# Design review: a minibinder for sorbitol dehydrogenase

The target is an arthropod sorbitol dehydrogenase, possibly one domain of the enzyme.

Target sequence: MAEDNITAVLYKAQDMRLEQRPIPSPGTGEVLIRIRSVGICGSDVHYWWKGRTGRFVVEAPIVLGHESSGEIVQCGPGVKHLKPGDRVAIEPGVPCRTCEHCKIGRYNICTDVQFCATPPVDGTLTRYYIHPADFCFK

Starting binder, 69 residues: GARRYYRRPFEFASGDNKPGYVEVYIPRDPDDIDEFSMELIWDDLFDDPEDLLEALLAGFEVIREAMEQ

Computed backbone of the complex, before any changes:
């Protein structure tokens, strides 16, 4: 258990495997979360079953899961509103911060959102997970 | 709440994680694939990795079968 970050990885359609990964360190504005619950939806099942959902194709190993909660373990620099021990729900869609809508502060209609468990973005089926603090909610 | 619920118990090999459940949510409208969901209900989800994988695969199959109606 030198790495101690058990992670469920989908390598290709119907090929899900467990592997150990290093526990990551949170960078500026990020938090390290110990995952307590993971949500899986029909889109995740299509990735597992068919290797794709709509136009999104599994072309490299990916971690599924996106409707999740957990406990803050460590905060990266600049995080002020969360602390270790806080329990949070994880917002799976993270705005790009560079599109026209994000530039005027309308992140909720971002056209280039990064979404957990949508190729190539890894999801939350892992013991420890890094997420932007601004998208974790007590 | 018009969605159907299925709860499937799992007995994990570790004595520290008993009992566990996979809850699966099936929408009334099967065309709404994002309303199918499952949740793993567990104290220490990743302490029993082989059992976690078994639970995930069981839930995937339930959802896959329901989506195929």
């Amino acid at each position: 258990m030198a790495e101690d970050n058990i992670t469920a990885v989908l390598y290709k359609a119907q090929d899900m495997r467990l592997e150990q990964r290093p526990i990551p360190s949170p960078g500026t504005g990020e938090v390290l979360i110990r995952i307590r619950s993971v949500g899986i939806c029909g889109s995740d099942v299509h990735y597992w079953w068919k290797g794709r959902t709509g136009r999104f194709v599994v072309e490299a190993p990916i971690v599924l899961g996106h409707e999740s909660s957990g406990e803050i373990v460590q905060c990266g620099p600049g995080v002020k509103h969360l602390k270790p021990g806080d329990r949070v729900a994880i917002e799976p869609g993270v705005p790009c911060r560079t599109c026209e809508h994000c530039k005027i502060g309308r992140y909720n209609i971002c056209t280039d959102v990064q979404f957990c468990a949508t190729p190539p973005v890894d999801g939350t089926l892992t013991r420890y997970y890094i997420h932007p603090a601004d998208f974790c909610f007590k | 709440g018009a969605r159907r619920y299925y709860r499937r118990p799992f007995e994990f090999a570790s004595g520290d994680n008993k009992p566990g459940y996979v809850e699966v949510y099936i929408p009334r409208d099967p065309d709404d694939i994002d309303e199918f969901s499952m949740e793993l209900i567990w104290d220490d989800l990743f302490d029993d990795p082989e059992d976690l994988l078994e639970a995930l695969l069981a839930g995937f199959e339930v959802i896959r079968e329901a989506m195929e109606q």

The site combines a strand running from target I35 to C41, a short helix bearing target V45, H46, W48 and W49, and nearby hydrophobic residues such as target M16 and L125. The binder starts with its third strand and flanking loops along the target strand, and its helix across the hydrophobic surface.

All structures and outcomes here are model predictions, so experiments may show otherwise. Each trial mutates the parent, the best design so far. Residues not marked as the target's belong to the binder.

Trial 1. The S37H and E39R substitutions are predicted to be about neutral for affinity. On the third strand, H37 stays as peripheral as the serine, while R39 gains contact with target S37 and a hydrogen bond to the backbone of target E67. Loop residue D47 loses its salt bridge to target R127, perhaps offsetting the gains. The parent stays.

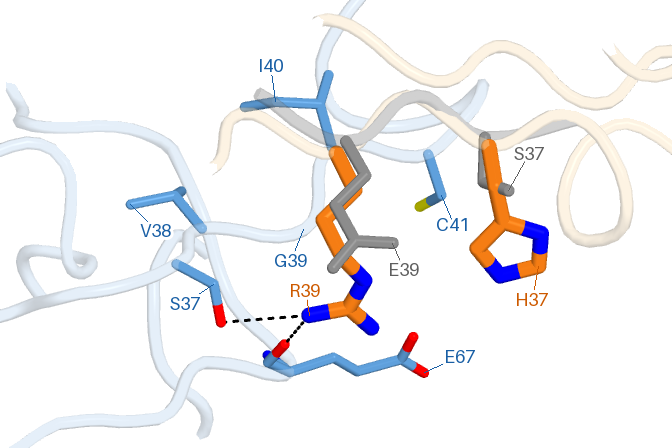
S37H and E39R near target S37, I40 and E67, with old side chains gray, new ones orange and target residues blue. Throughout, dashed lines are the polar contacts of just the one model drawn; only those that persist from model to model count as bonds in the text.

Trial 2. Applied to this binder, D34K, F36P and L40I are predicted to be roughly neutral for binding. The loop gives up hydrogen bonds to target S43 and G42, proline having no backbone NH to donate. The pose shifts, and strand residue I40 pairs with the backbone of target V38 and lies against target V38 and I40, which may compensate. None is kept.

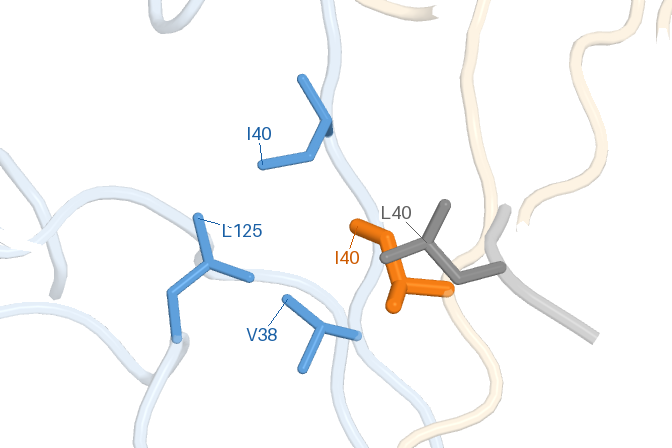
L40I beside target V38, I40 and L125.

Trial 3. Probably, M38F, F60M and E68Q leave the binder binding more tightly. F38 keeps the methionine's backbone pairing and packing with target I40. In the helix, M60 retains target I40, V45 and W48 but leaves target M16, and Q68 draws back from target W49. E39 and L40 gain hydrogen bonds to target S37 and V38, so exchanging the rigid ring and flexible methionine may help the strand settle. All three carry forward.

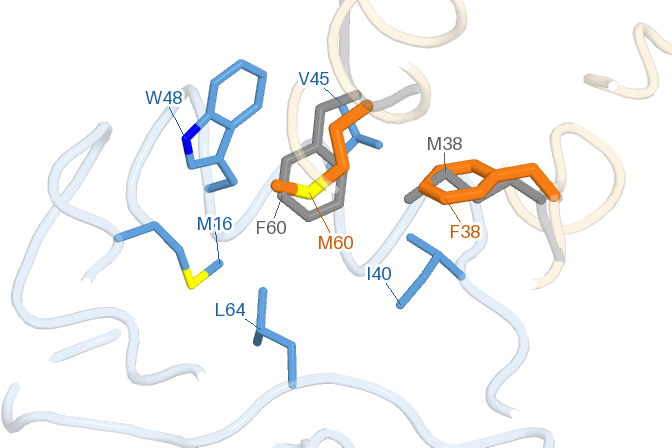
M38F and F60M among target M16, I40, V45 and W48.

Trial 4. The R8V and F36Y substitutions are predicted to enhance affinity. Position 8, on the first strand, has no lasting target contact either way, and Y36 keeps the same backbone bond to target G42. Valine suits strands and might steady the fold, but the contacts do not explain the gain. Both join the parent.

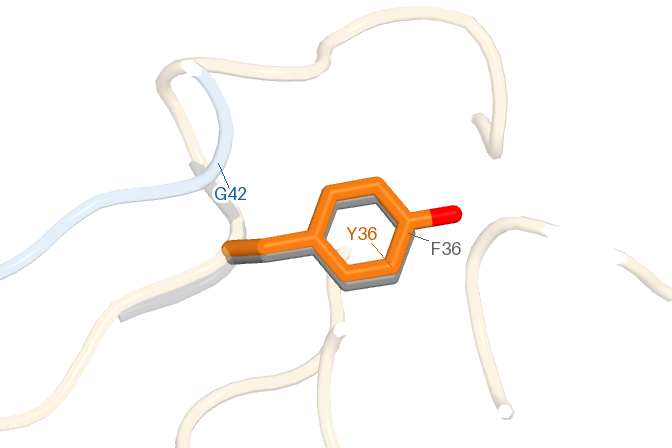
F36Y beside target G42.

Trial 5. Applied to the parent, I33T, L52F and L56F are predicted to be strongly detrimental to binding. The helix gains contacts: F52 reaches target A8, L18 and L125, and F56 adds target W48. However, T33 trades its backbone bond to target G42 for one to target H46, and D34 and E39 lose their hydrogen bonds to target S43 and S37. The larger rings may push the loop and strand out of place. The mutations are dropped.

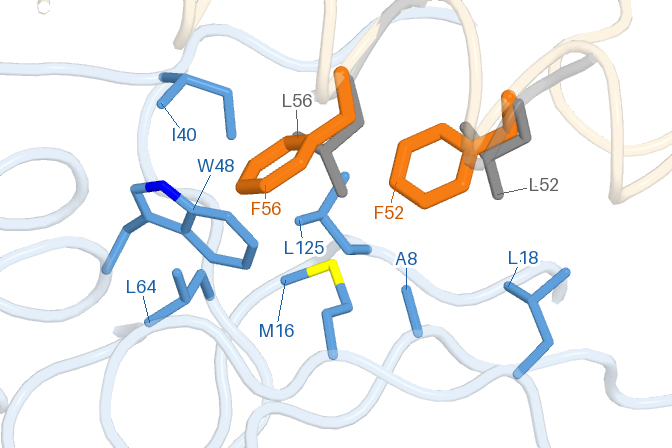
L52F and L56F among target A8, M16, L18, W48 and L125.

Trial 6. D34E, D43A and M67Y probably leave the binder binding less tightly. The longer E34 touches target S43 without the aspartate's hydrogen bond. Y67 only grazes target H46, where methionine lay against target G42, V45 and H46. Loop residue A43 gains contact with target R36, apparently too little to compensate. The parent stands.

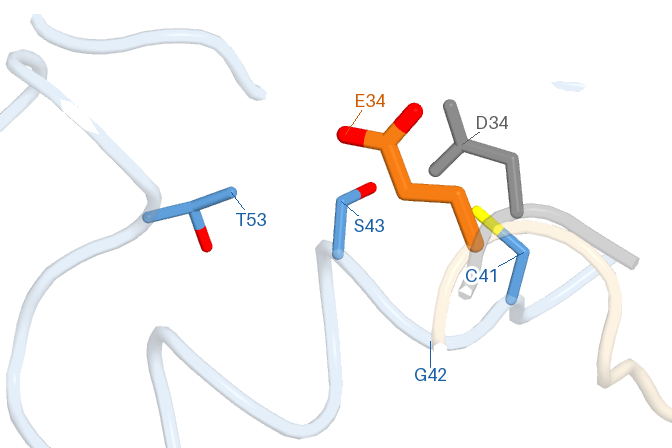
D34E near target C41, G42 and S43.

Trial 7. The I33E, F38M and M60F substitutions are predicted to reduce affinity sharply. M38 and F60 restore the starting residues, and F60 regains target M16. E33 hydrogen-bonds to target H46 but loses the backbone bond to target G42, while W42 loses its own to target R36. Weaker pairing at both ends of the strand is a plausible cause, though the reversions cannot be separated from I33E. None is retained.

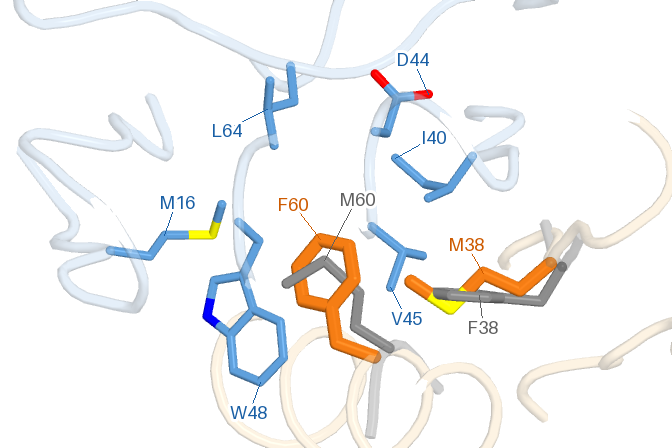
F38M and M60F among target M16, I40, V45 and W48.

Trial 8. In this binder, L40N, L57Q and E61V are predicted to be detrimental to binding. N40 loses the backbone bond to target V38, and neighboring E39 lets go of target S37; asparagine is a poor strand former, which may account for both. On the helix, Q57 largely gives up the leucine's packing on target W48, while V61 gains contact with that ring. The parent is unchanged.

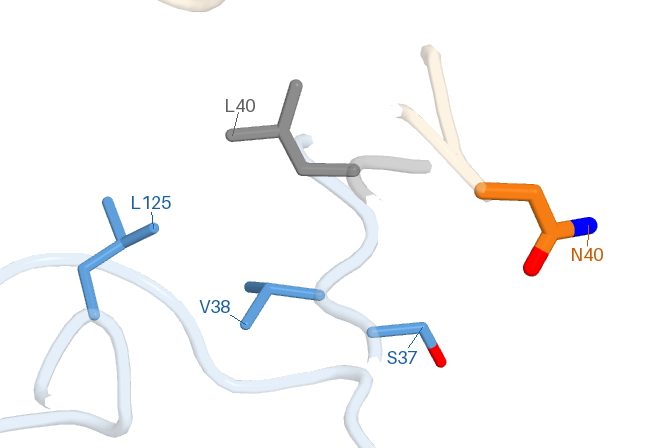
L40N near target S37, V38 and L125.

Trial 9. Probably, E39Q, L56Y and R64Y leave the binder binding far less tightly. Q39 loses the hydrogen bond to target S37, and Y64 exchanges target W48 for V45 while keeping target W49. Y56 touches the same residues as leucine, but M60 loses target I40 and D34 loses target S43. As in trial 5, a ring at 56 may crowd the interface. All three are discarded.

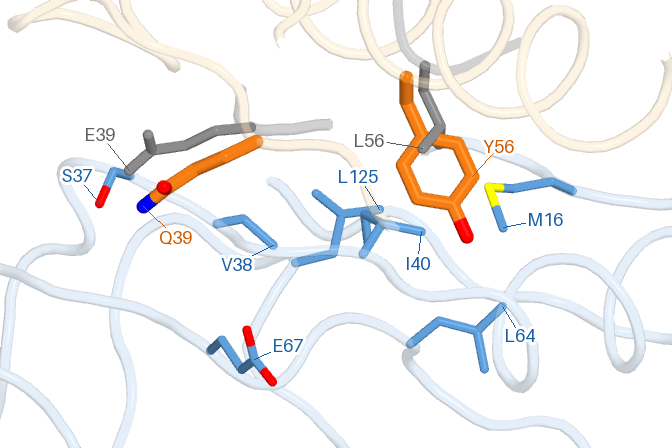
E39Q and L56Y near target M16, S37, I40 and L125.

Trial 10. The I41D, E50Q and R64K substitutions are predicted to enhance affinity. Strand position 41 and helix position 50 remain at the margins, near target R36 and L18 respectively. K64 lies on target W48 and W49 as arginine did, a setting that suits a long, positively charged side chain. E61 and Q68 gain contact with these same rings, so the helix may sit better, although M67 loses target V45. All three carry forward.

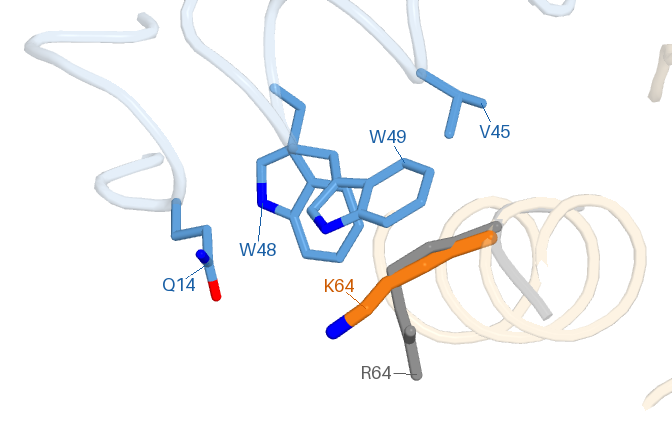
R64K beside target V45, W48 and W49.

Trial 11. Applied to the new parent, L40T, D43W and D44V are predicted to be detrimental to binding. W43 gains packing and a backbone bond with target R36 but forfeits the aspartate's salt bridges to target R34 and R36. T40 loses its pairing with target V38, and V44 stays clear of the target, like the aspartate before it. The lost charge pairs and strand bond may outweigh the gains. None is kept.

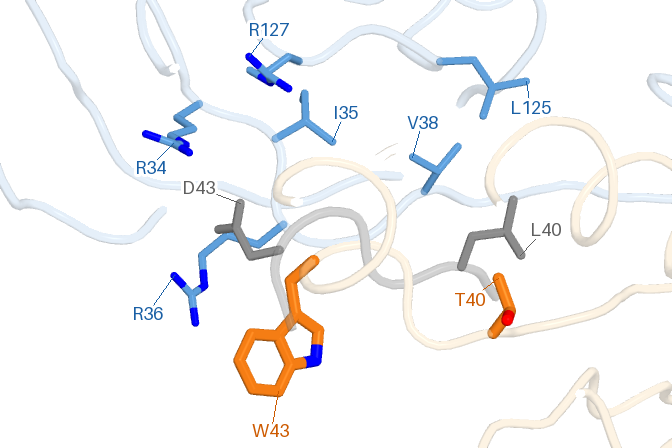
L40T and D43W near target R34, R36 and V38.

Trial 12. P19V, L40I and F46E probably leave the binder binding more tightly. I40 preserves the backbone bond to target V38, and positions 19 and 46 have no lasting target contact before or after. M60 gains target M16, while W42 loses target L125 and T126. The contacts offer no clear explanation; better strand formers at 19 and 40 may help, though L40I brought no net gain in trial 2. All three join the parent.

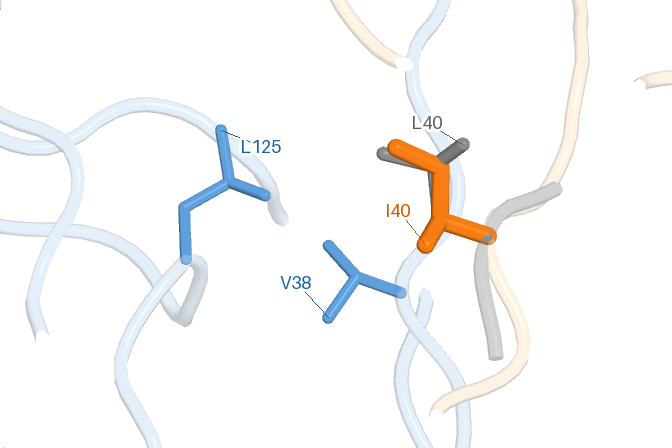
L40I beside target V38 and L125.

Trial 13. The D16N and W42K substitutions are predicted to reduce affinity. Loop position 16 stays away from the target. K42 keeps the tryptophan's contacts with target I35 and R36 and hydrogen-bonds to the backbone of target T126, but no longer reaches target I6 or R127. Losing the broad ring may matter, although D16N could also be responsible. The parent stays.

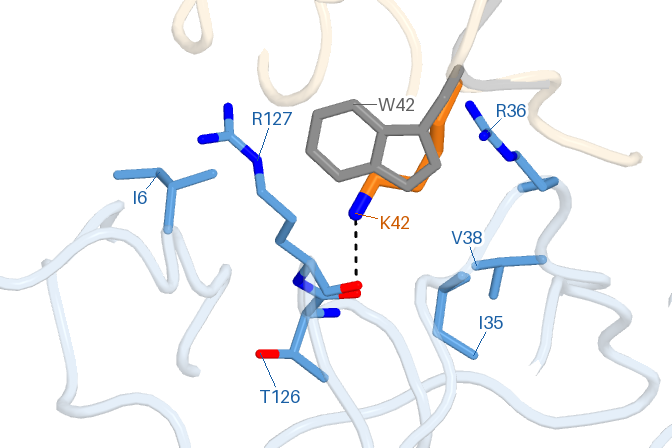
W42K among target I6, I35, R36, T126 and R127.

Trial 14. In this binder, D34S, Y36F and F38W are predicted to be strongly detrimental to binding. The strand slips by two residues: S34, F36 and W38 pair with target G42, I40 and V38, where positions 36 and 38 previously paired with target G42 and I40. W38 now rests on target L125, and I33 loses target G42. Tryptophan may be too large for the phenylalanine's place. The mutations are dropped.

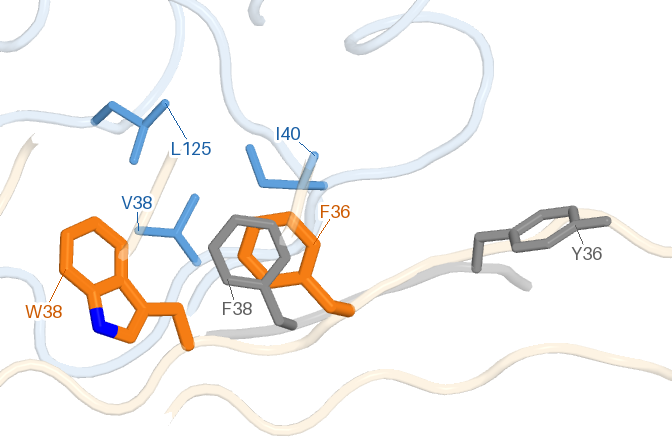
Y36F and F38W near target V38, I40 and L125, with the old binder laid onto the new pose.

Trial 15. Probably, E39T and W42K leave the binder binding about as tightly. T39 loses the hydrogen bond to target S37, K42 keeps only target R36, and L56 gains target M16. Neither the tryptophan nor the glutamate's bond therefore seems essential. The contacts do not reveal why K42 fares better here than in trial 13. The parent stands.

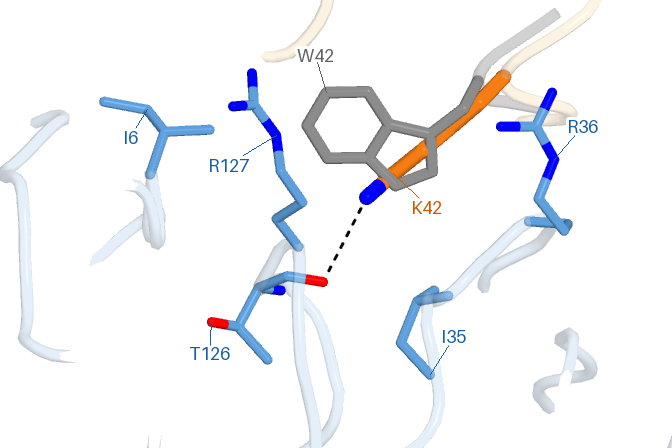
W42K near target I6, I35, R36 and R127.

Trial 16. The I33V, S37A and E61D substitutions are predicted to reduce affinity. V33 retains the isoleucine's contacts with target G42 and H46, and position 37 remains peripheral. The shorter D61 scarcely reaches target W48, against which glutamate lay. Each side chain shrinks, so small losses of packing may add up. None is retained.

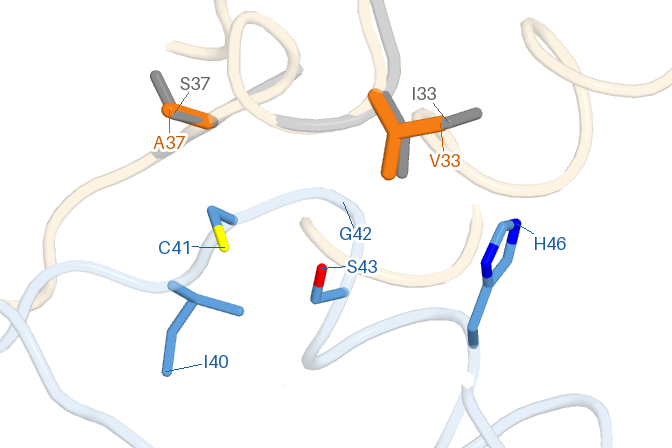
I33V and S37A near target I40, C41, G42 and H46.

Trial 17. Applied to the parent, D34N, K64W and Q68L are predicted to be detrimental to binding. N34 preserves the hydrogen bond to target S43, without the charge. W64 keeps target W49 and adds target V45 and K50, but leaves target W48. L68 and M67 both lose target W49, suggesting that the bulky ring disturbs the end of the helix. The parent is unchanged.

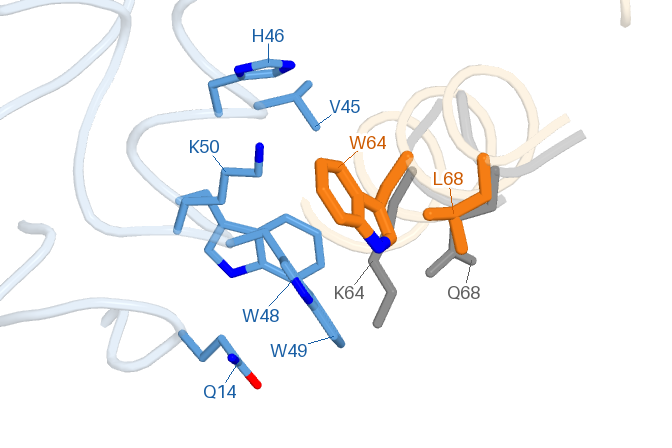
K64W and Q68L near target V45, W48, W49 and K50.

Trial 18. I33R, E61Y and K64Y probably leave the binder binding less tightly. R33 keeps the isoleucine's contacts and adds target S43, and Y61 stays on target W48. Y64 hydrogen-bonds to target W49 but leaves target W48, while M67 and Q68 again lose target W49. A ring at 64 may once more be the difficulty. All three are discarded.

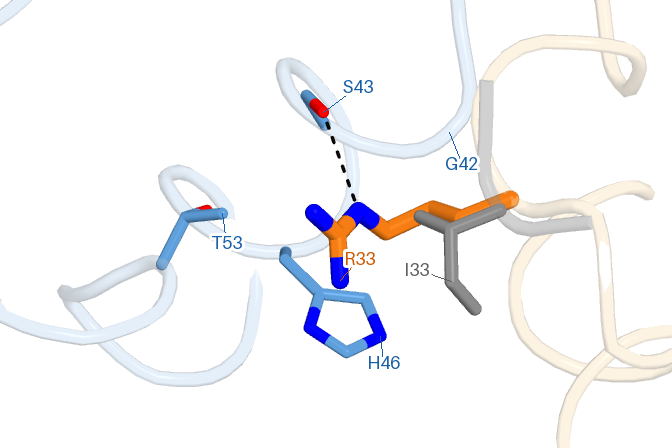
I33R near target G42, S43 and H46.

The best design comes from trial 12 and combines R8V, P19V, F36Y, M38F, L40I, I41D, F46E, E50Q, F60M, R64K and E68Q. It is predicted to bind far better than the start, and its modelled interface is confident.

Final sequence: GARRYYRVPFEFASGDNKVGYVEVYIPRDPDDIDEYSFEIDWDDLEDDPQDLLEALLAGMEVIKEAMQQ

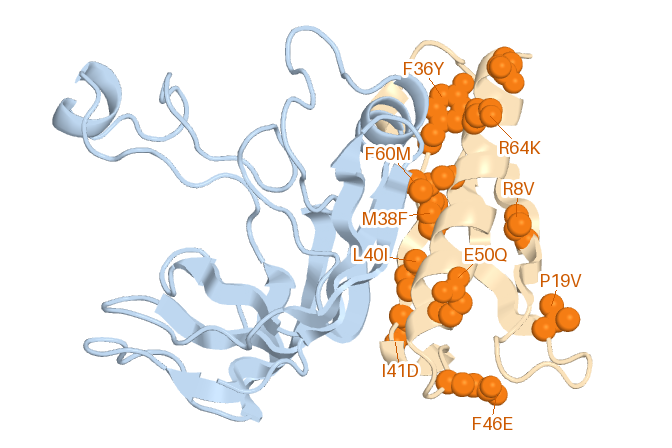
The final complex, with the target pale blue, the binder pale orange and side chains that differ from the start as orange spheres.

Because mutations came in groups, preferences for single residues remain inferences. The predictions favor a strand held in register, with backbone bonds from I33 and Y36 to target G42, F38 to target I40, I40 to target V38, and W42 to target R36. They favor isoleucine at 33, phenylalanine at 38, and leucine or isoleucine rather than a polar residue at 40. D34 suits target S43 and D43 complements target R36, although the D34 bond can be lost without net cost. Positions 39 and 42 tolerate some change.

On the helix, the predictions favor aliphatic side chains at 53, 56, 57, 60, 63 and 67 over target M16, L18, I40, V45, H46, W48 and L125. Long, flexible polar residues at 61, 64 and 68 suit target W48 and W49, with lysine at 64. They disfavor aromatics at 56 and 64, tryptophan at 38, and added packing that comes at the expense of strand pairing.